# Substitutions in a nanobody designed against a Bacillaceae PqqD family protein

Target, a PqqD family protein from Bacillaceae: MSREICVIQNVQLTELHNEAILFSIDSGVYYSLDEIGLDIWSLISNSRDSIRIKEIEDYLLITYQISEHDKETISADVKDFIYSLESKGLVKIT

Starting nanobody, numbered sequentially along the chain: QVQLQESGGGLVQAGGSLRLSCAVSGSVSSLNRYDWYRQAPGKQRELVASLSIFSPTKYADSVKGRFTITRDNAKNTVYLQMNSLKPEDTAVYYCHAVKKYLGRRGESDHYWGQGTQVTVSS

Structure prediction before any mutation:
Amino acid sequence: MSREICVIQNVQLTELHNEAILFSIDSGVYYSLDEIGLDIWSLISNSRDSIRIKEIEDYLLITYQISEHDKETISADVKDFIYSLESKGLVKIT
Amino acid sequence: QVQLQESGGGLVQAGGSLRLSCAVSGSVSSLNRYDWYRQAPGKQRELVASLSIFSPTKYADSVKGRFTITRDNAKNTVYLQMNSLKPEDTAVYYCHAVKKYLGRRGESDHYWGQGTQVTVSS
């Protein structure tokens, strides 16, 4: 599996407090993000080209001061989230 | 599914200690928050302690410095160590677990134990 992720074109972000809704103009798909989801989306969308899944994992570990013994849970959770976004056509994994 | 079973409750003299256990079984790998709640007769259920992957451990002000929540990952068990117990700590204590899907708003599953009685005599 490729580990690089970038956002798909024509996705609108609407923020509400510290949460957000993604809307794909091309497909009409909605996707609701919580605070952590918005942080991850911002990390991906602010990347110049693409970002690796490990960079997202490392970001979360540092930002939320996550314990070392929860690292595997975070890795699995990040992958599940990214695959969910890809399944809705909101990111591309290469 | 996830099942929670509390144990360790009982009768204790004021000033004493108890350790509650919450055995977690079933599909436990995605659980990312564990809480202890308590409910005294005639009162609303209140949060006592919360242990989460994504935030610092939280305690109700009334129990800070006396109670400690911990988790043993190998045994899939959550503990509440209760020291310096007071009569006002008398309640049914409930274990609560959450499966929160990372990044997605509003999507979570909640699981509750049946509760264990703690009675603190003066």

All structures and binding effects described here were computed and have not been tested by experiment.

## Trial 1

The binder received F54N in CDR2 and L102D and R105N in CDR3. F54 had packed against target I36, Y64, I66 and I74, and L102 against I36, D77 and V78. R105 had formed a salt bridge with target E19 and a backbone hydrogen bond with S32.

The combination was predicted to diminish binding sharply. No reliable pose emerged, plausibly because polar groups replaced two hydrophobic anchors while a charge pair was lost.

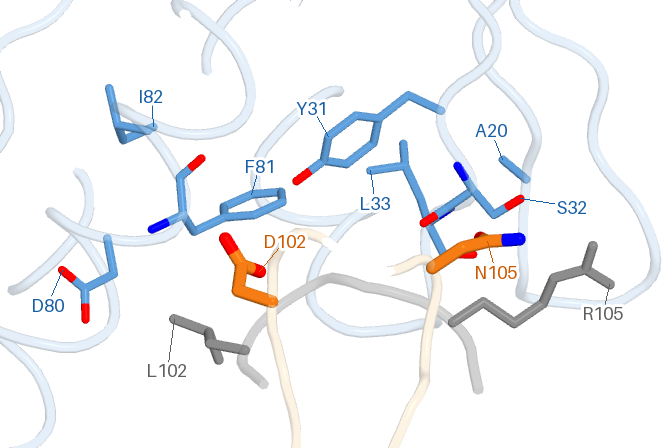
Binder R105N and L102D, overlaid on the earlier pose near target Y31, S32 and F81, with old side chains gray, new ones orange and target residues blue. Each close-up shows one of several predicted models, with close polar atoms joined by dashes; the text counts only contacts that most of the models share.

## Trial 2

S29D, in CDR1, was combined with L102H and G103I. S29 had grazed target T73, L102 had lain against nonpolar helical residues, and G103 had hydrogen-bonded backbone to backbone with target D34.

These substitutions were expected to hurt greatly, and the complex could not be placed with confidence. Histidine may suit a hydrophobic site poorly, and branched isoleucine may crowd a close backbone approach.

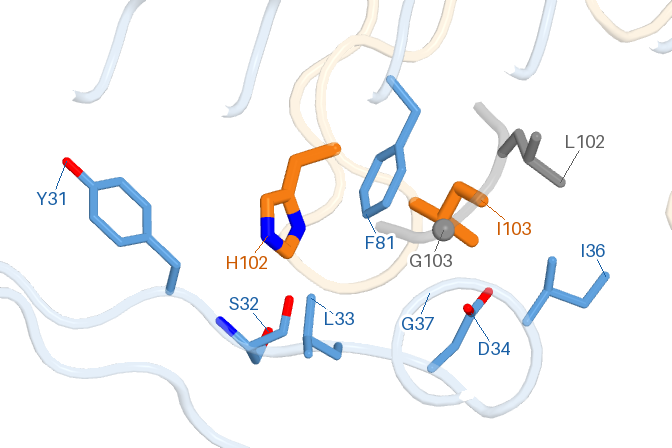
Binder G103I and L102H near target D34, I36 and F81.

## Trial 3

This trial paired I53N and F54W with R104Y. I53 had contacted target I66, D70, T73 and I74, beside F54, while R104 had rested on target Y31 and F81.

Predicted binding fell steeply, leaving no dependable pose. Tryptophan may be too bulky at position 54, although the polarity introduced at 53 or the charge lost at 104 could also have been responsible.

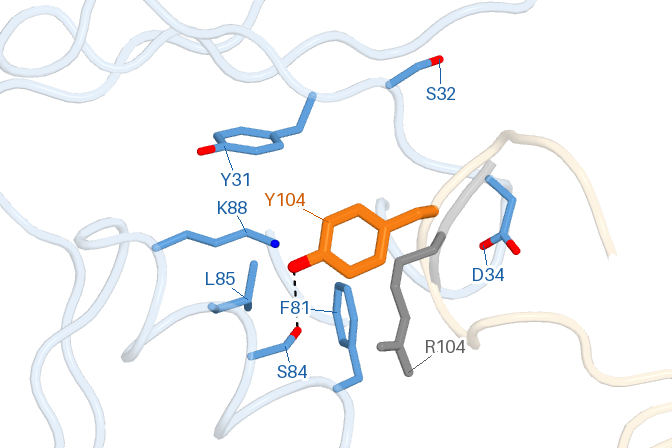
Binder R104Y near target Y31, F81 and S84.

## Trial 4

The substitutions were S30G, F54Y and H110D. Of the original residues, only F54 had made steady contact, at the hydrophobic patch around target I36.

The set was predicted to boost binding, and all three were carried into the running best. Y54 kept its packing on target I36, I66 and I74, lost Y64, and hydrogen-bonded to D77, as did binder N32. G30 only brushed D77, and D110 made no lasting contact. Tyrosine's hydroxyl is a plausible source of the gain, adding a polar bond while preserving the ring, but it was not tested alone.

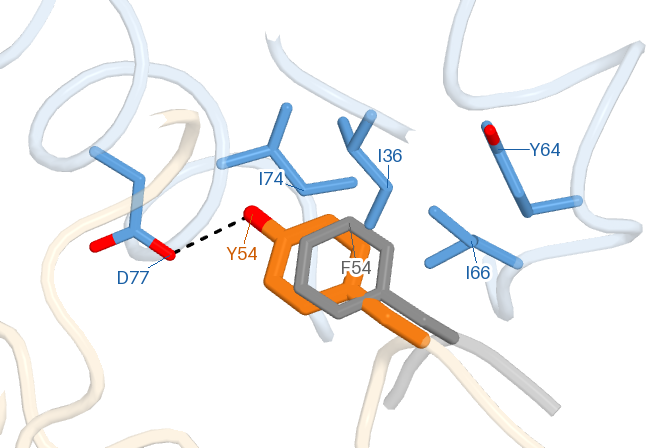
Binder F54Y among target I36, Y64, I66, I74 and D77.

## Trial 5

G30P and R104Q accompanied the reversion Y54F. G30 had skimmed target D77 and Y54 had bonded to it. R104 now packed on target Y31, F81 and S84, with a salt bridge to D80 and a hydrogen bond to S84.

The variant was expected to hurt binding. P30 packed on target T73, F54 regained Y64, Q104 hydrogen-bonded to Y31 and retained F81, and binder K99 paired with D77. These contacts apparently did not compensate for losing the tyrosine bond and the D80 salt bridge.

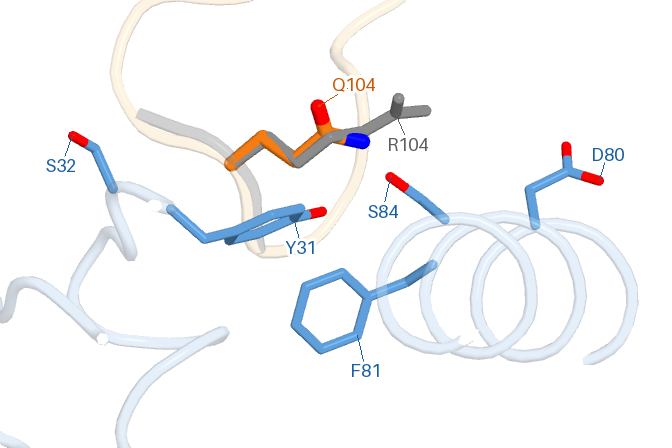
Binder R104Q near target Y31, D80, F81 and S84.

## Trial 6

Y54N, L102D and R104F were applied together. Y54 and L102 had both covered target I36, with L102 also reaching I40, D77 and V78; R104 had paired with target D80.

A large predicted loss of binding followed, with no credible pose. Aspartate at 102 would bring negative charge beside target D77, probably compounding the loss of hydrophobic packing.

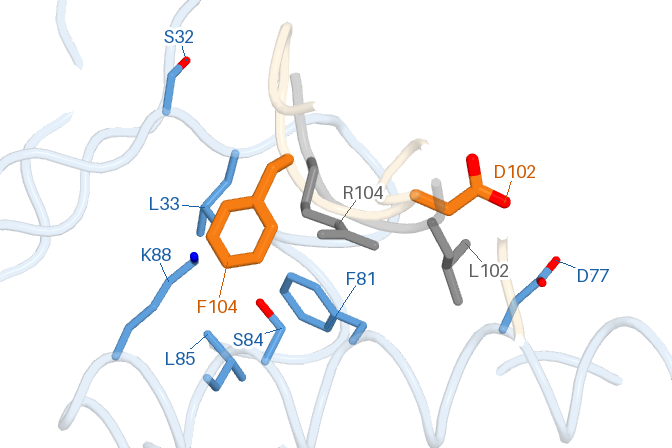
Binder R104F and L102D near target D77, F81 and S84.

## Trial 7

N32Y, Y54R and R105D replaced two hydrogen-bond partners of target D77, N32 and Y54, and the salt-bridge partner of target E19.

Binding was predicted to diminish severely, and the arrangement of the complex became uncertain. Aspartate could repel E19, while arginine at 54 would put a charge among the target's isoleucines.

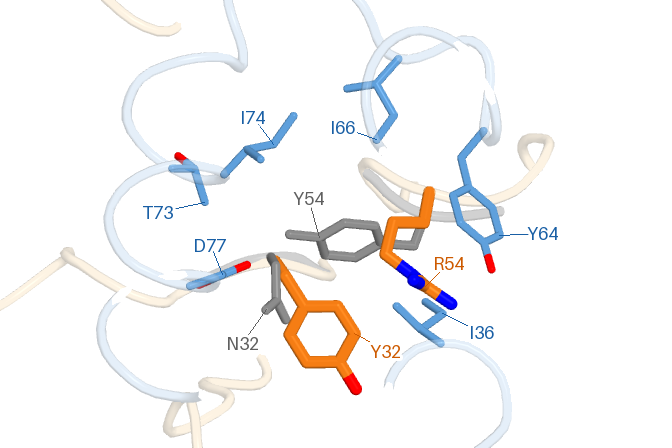
Binder Y54R and N32Y, overlaid on the earlier pose near target I36, I74 and D77.

## Trial 8

S29T and G30R in CDR1 were joined by I53N. S29 had lacked steady contact, G30 had lightly touched target D77, and I53 had packed on I66, D70, T73 and I74.

Together they were expected to hurt. T29 stayed unengaged, and R30 packed on target A76 and formed a salt bridge with D80. However, N53 only grazed its surroundings and binder N32 lost its bond to D77, which together may have outweighed the new charge pair.

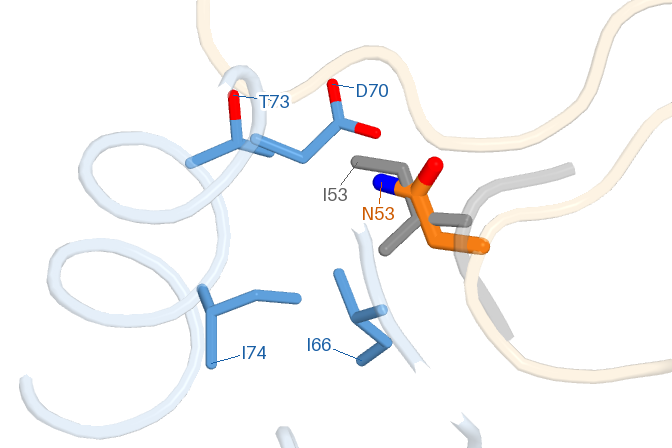
Binder I53N near target I66, D70, T73 and I74.

## Trial 9

Three CDR3 substitutions were made: V98A, Y101L and R105K. V98 had had no stable partner and Y101 had just reached target D80. R105 had packed on target E19, S32 and D34, pairing with E19 and bonding to the S32 backbone.

This combination was expected to help and became the running best. A98 made no steady contact, L101 grazed target D34 and D80, and K105 kept only the E19 salt bridge. Binder R104 gained hydrogen bonds to Y31 and, through backbone, D34, while losing its Y31 packing and S84 bond. The loop may have settled more favorably, but the contacts do not clearly explain the gain.

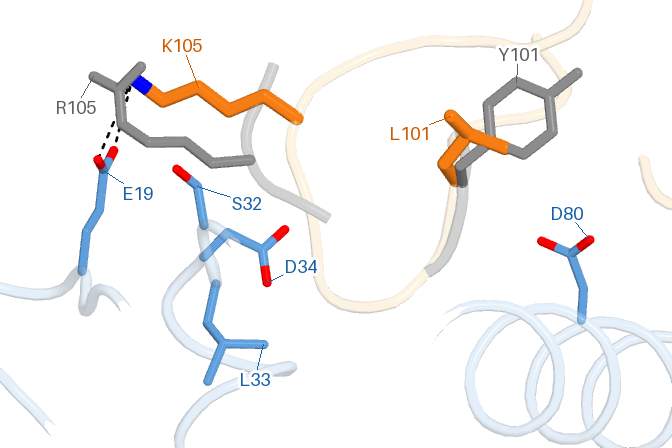
Binder R105K and Y101L near target E19, S32, D34 and D80.

## Trial 10

L31M, I53V and G103Q were introduced. L31 had brushed target T73, I53 now packed on D70 and T73, and G103 had bonded to the D34 backbone.

The predicted effect on binding was strongly negative. M31 lost contact and V53 added target I74. The pose shifted, with Q103 bonding to the S32 backbone and binder L101 taking over D34. Binder N32, R71 and N73 lost their contacts with target D77, D70 and H69, respectively. A side chain at 103 may have displaced the loop.

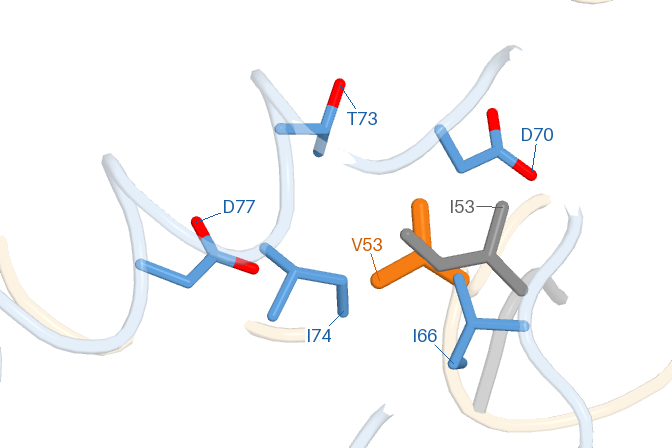
Binder I53V near target D70, T73 and I74.

## Trial 11

I53L, Y54V and G103N altered the CDR2 pair that had covered target I36, I66, D70, T73, I74 and D77, along with the glycine at target D34.

Binding was expected to suffer heavily, and no trustworthy pose was obtained. Valine, though hydrophobic, lacks tyrosine's reach and hydroxyl, and the glycine's removal may have added to the damage.

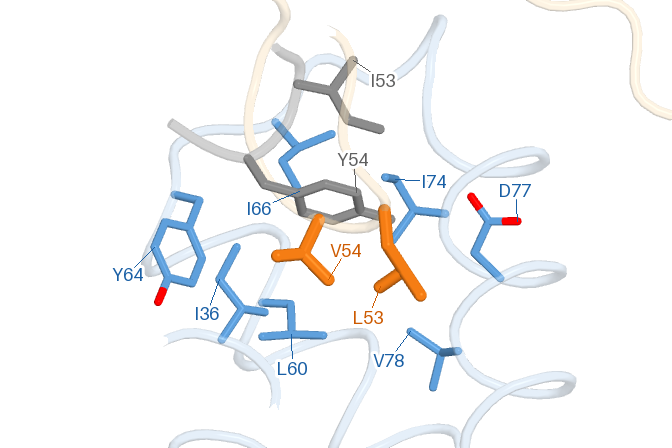
Binder Y54V and I53L near target I36, I66, I74 and D77.

## Trial 12

The binder received I53M, L101M and G103S. I53 had rested on target D70 and T73, L101 had skimmed D34 and D80, and G103 had bonded to D34.

The set was predicted to diminish binding substantially. M53 added target I74, while M101 bonded to the D34 backbone and packed on I36, G37 and F81. S103 moved to target S32, and the shifted pose lost the bonds from binder N32 to D77 and R71 to D70. The resemblance to trial 10 suggests that even a small side chain at 103 can disturb the loop's alignment.

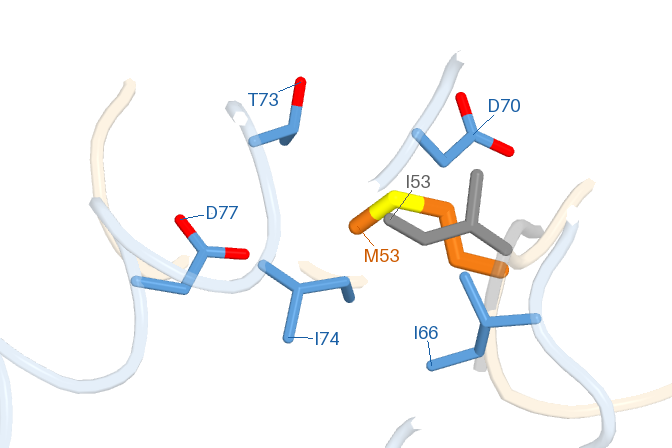
Binder I53M near target D70, T73 and I74.

## Trial 13

Y54Q, G103P and K105S changed the residues that had engaged the target's isoleucine patch and D77, its D34 backbone, and its E19 side chain, respectively.

They were expected to hurt severely, and yielded no convincing pose. Proline lacks a backbone NH and restricts the loop, glutamine has no ring, and serine cannot form a salt bridge; any of these could have contributed.

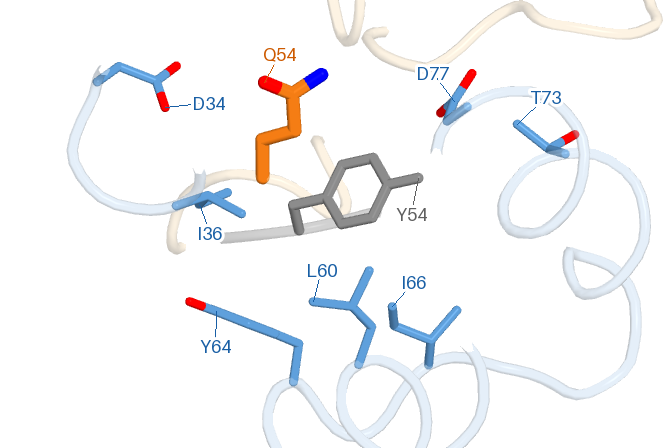
Binder Y54Q, overlaid on the earlier pose near target I36, I66 and D77.

## Trial 14

Y54G was combined with L101I and L102I. Y54 and L102 had shared target I36 and D77, whereas L101 had made only glancing contacts.

Predicted binding dropped markedly, without a well-defined pose. Removing the entire side chain at 54 is a likely cause, so the trial says little about either isoleucine.

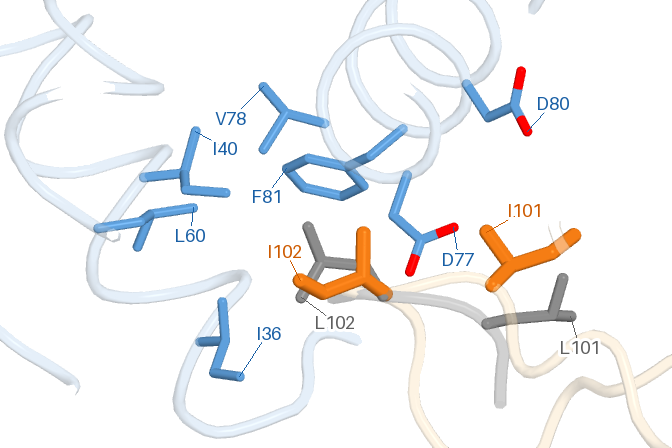
Binder L102I and L101I near target I36, I40, V78 and F81.

## Trial 15

I53S, Y54S and K105Y replaced the CDR2 residues packed around target T73 and I74 and the lysine paired with target E19.

A major weakening of binding was predicted, and the binder's position was unresolved. Two serines would probably leave the hydrophobic patch uncovered, and tyrosine offers E19 no positive charge.

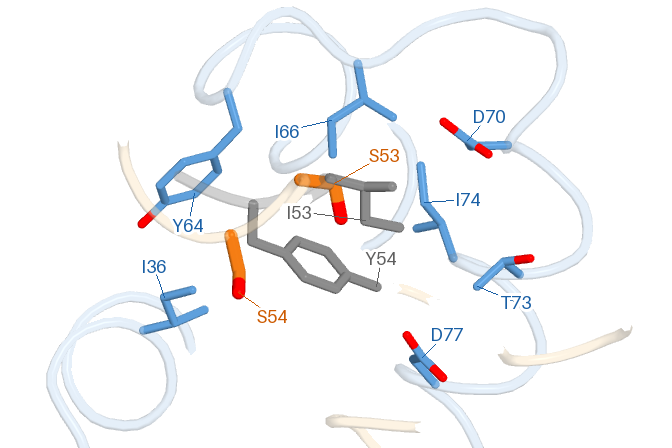
Binder Y54S and I53S, overlaid on the earlier pose near target I36, T73 and I74.

## Trial 16

R33T and Y34W changed CDR1 residues without steady target contacts, and K100R changed a lysine that had formed a salt bridge with target D34.

Binding was predicted to remain about the same, and the running best was retained. None of the new residues made a lasting contact, suggesting that the salt bridge from position 100 contributed little.

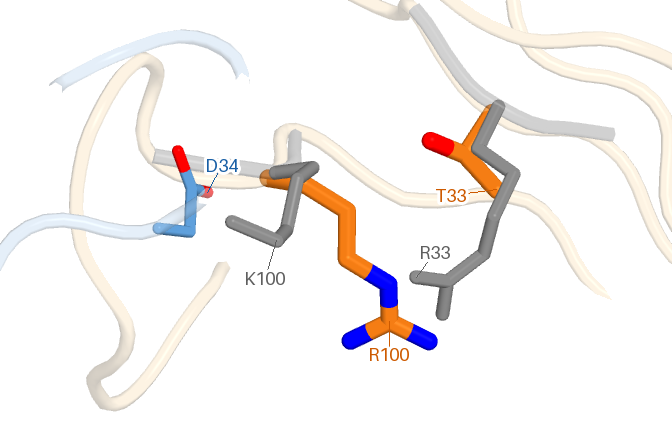
Binder K100R and R33T, with target D34 shown.

## Trial 17

G30Q, G103N and R104I were made together. G30 had grazed target T73 and D77, G103 had bonded to D34, and R104 had engaged Y31, D34, D80 and F81.

The substitutions were expected to hurt considerably, and no pose could be assigned reliably. Asparagine may have crowded the backbone contact, while isoleucine cannot reproduce arginine's polar side-chain bonds.

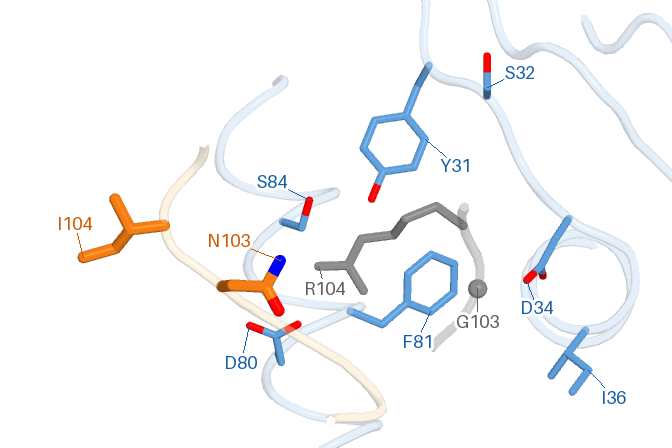
Binder R104I and G103N, overlaid on the earlier pose near target Y31, D34, D80 and F81.

## Trial 18

L101M, L102R and R104F altered CDR3. L101 had barely met the target, L102 had packed on target I36, I40, D77 and V78, and R104 had paired with D80.

This variant was predicted to diminish binding greatly. M101 reached target I36, and F104 packed on Y31, L33, F81, L85 and K88. R102 made only a backbone hydrogen bond to D34, and the salt bridges from positions 100 and 104 disappeared. Broader aromatic packing apparently could not replace the leucine anchor and the charge pairs.

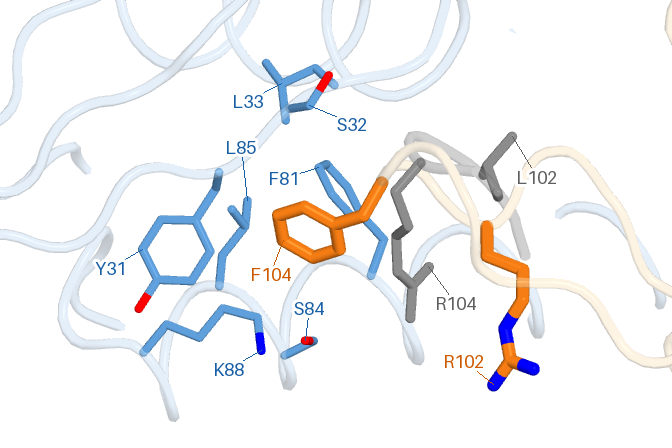
Binder R104F and L102R near target Y31, L33, F81 and L85.

## The best design and the target's preferences

The best design came from trial 9 and carried S30G, F54Y, V98A, Y101L, R105K and H110D. It was predicted to bind far better than the start, with moderate confidence in its interface.

Final sequence: QVQLQESGGGLVQAGGSLRLSCAVSGSVSGLNRYDWYRQAPGKQRELVASLSIYSPTKYADSVKGRFTITRDNAKNTVYLQMNSLKPEDTAVYYCHAAKKLLGRKGESDDYWGQGTQVTVSS

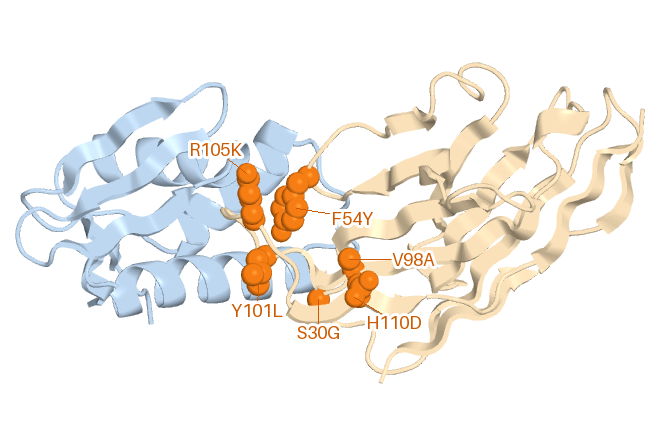
The final complex, with the target pale blue, the binder pale orange and substituted side chains as orange spheres.

Because substitutions always came in threes, individual preferences remain inferences. The predictions favor hydrophobic coverage of the target's helical face: tyrosine at binder position 54 against I36, I66 and I74, leucine at 102 against I36, I40 and V78, and isoleucine at 53 beside T73. Target D77 takes hydrogen bonds from binder Y54 and N32, and glycine at 103 appears to keep the loop aligned with the target's D34 backbone.

Around this core, the predictions favor positive side chains facing acidic target residues: R104 at D80, lysine or arginine at 105 facing E19, and framework R71 at D70. The pairing of K100 with D34 seems dispensable. They disfavor small, charged or oversized residues at 54, polar or charged residues at 102, any side chain at 103, and loss of positive charge at 104 or 105.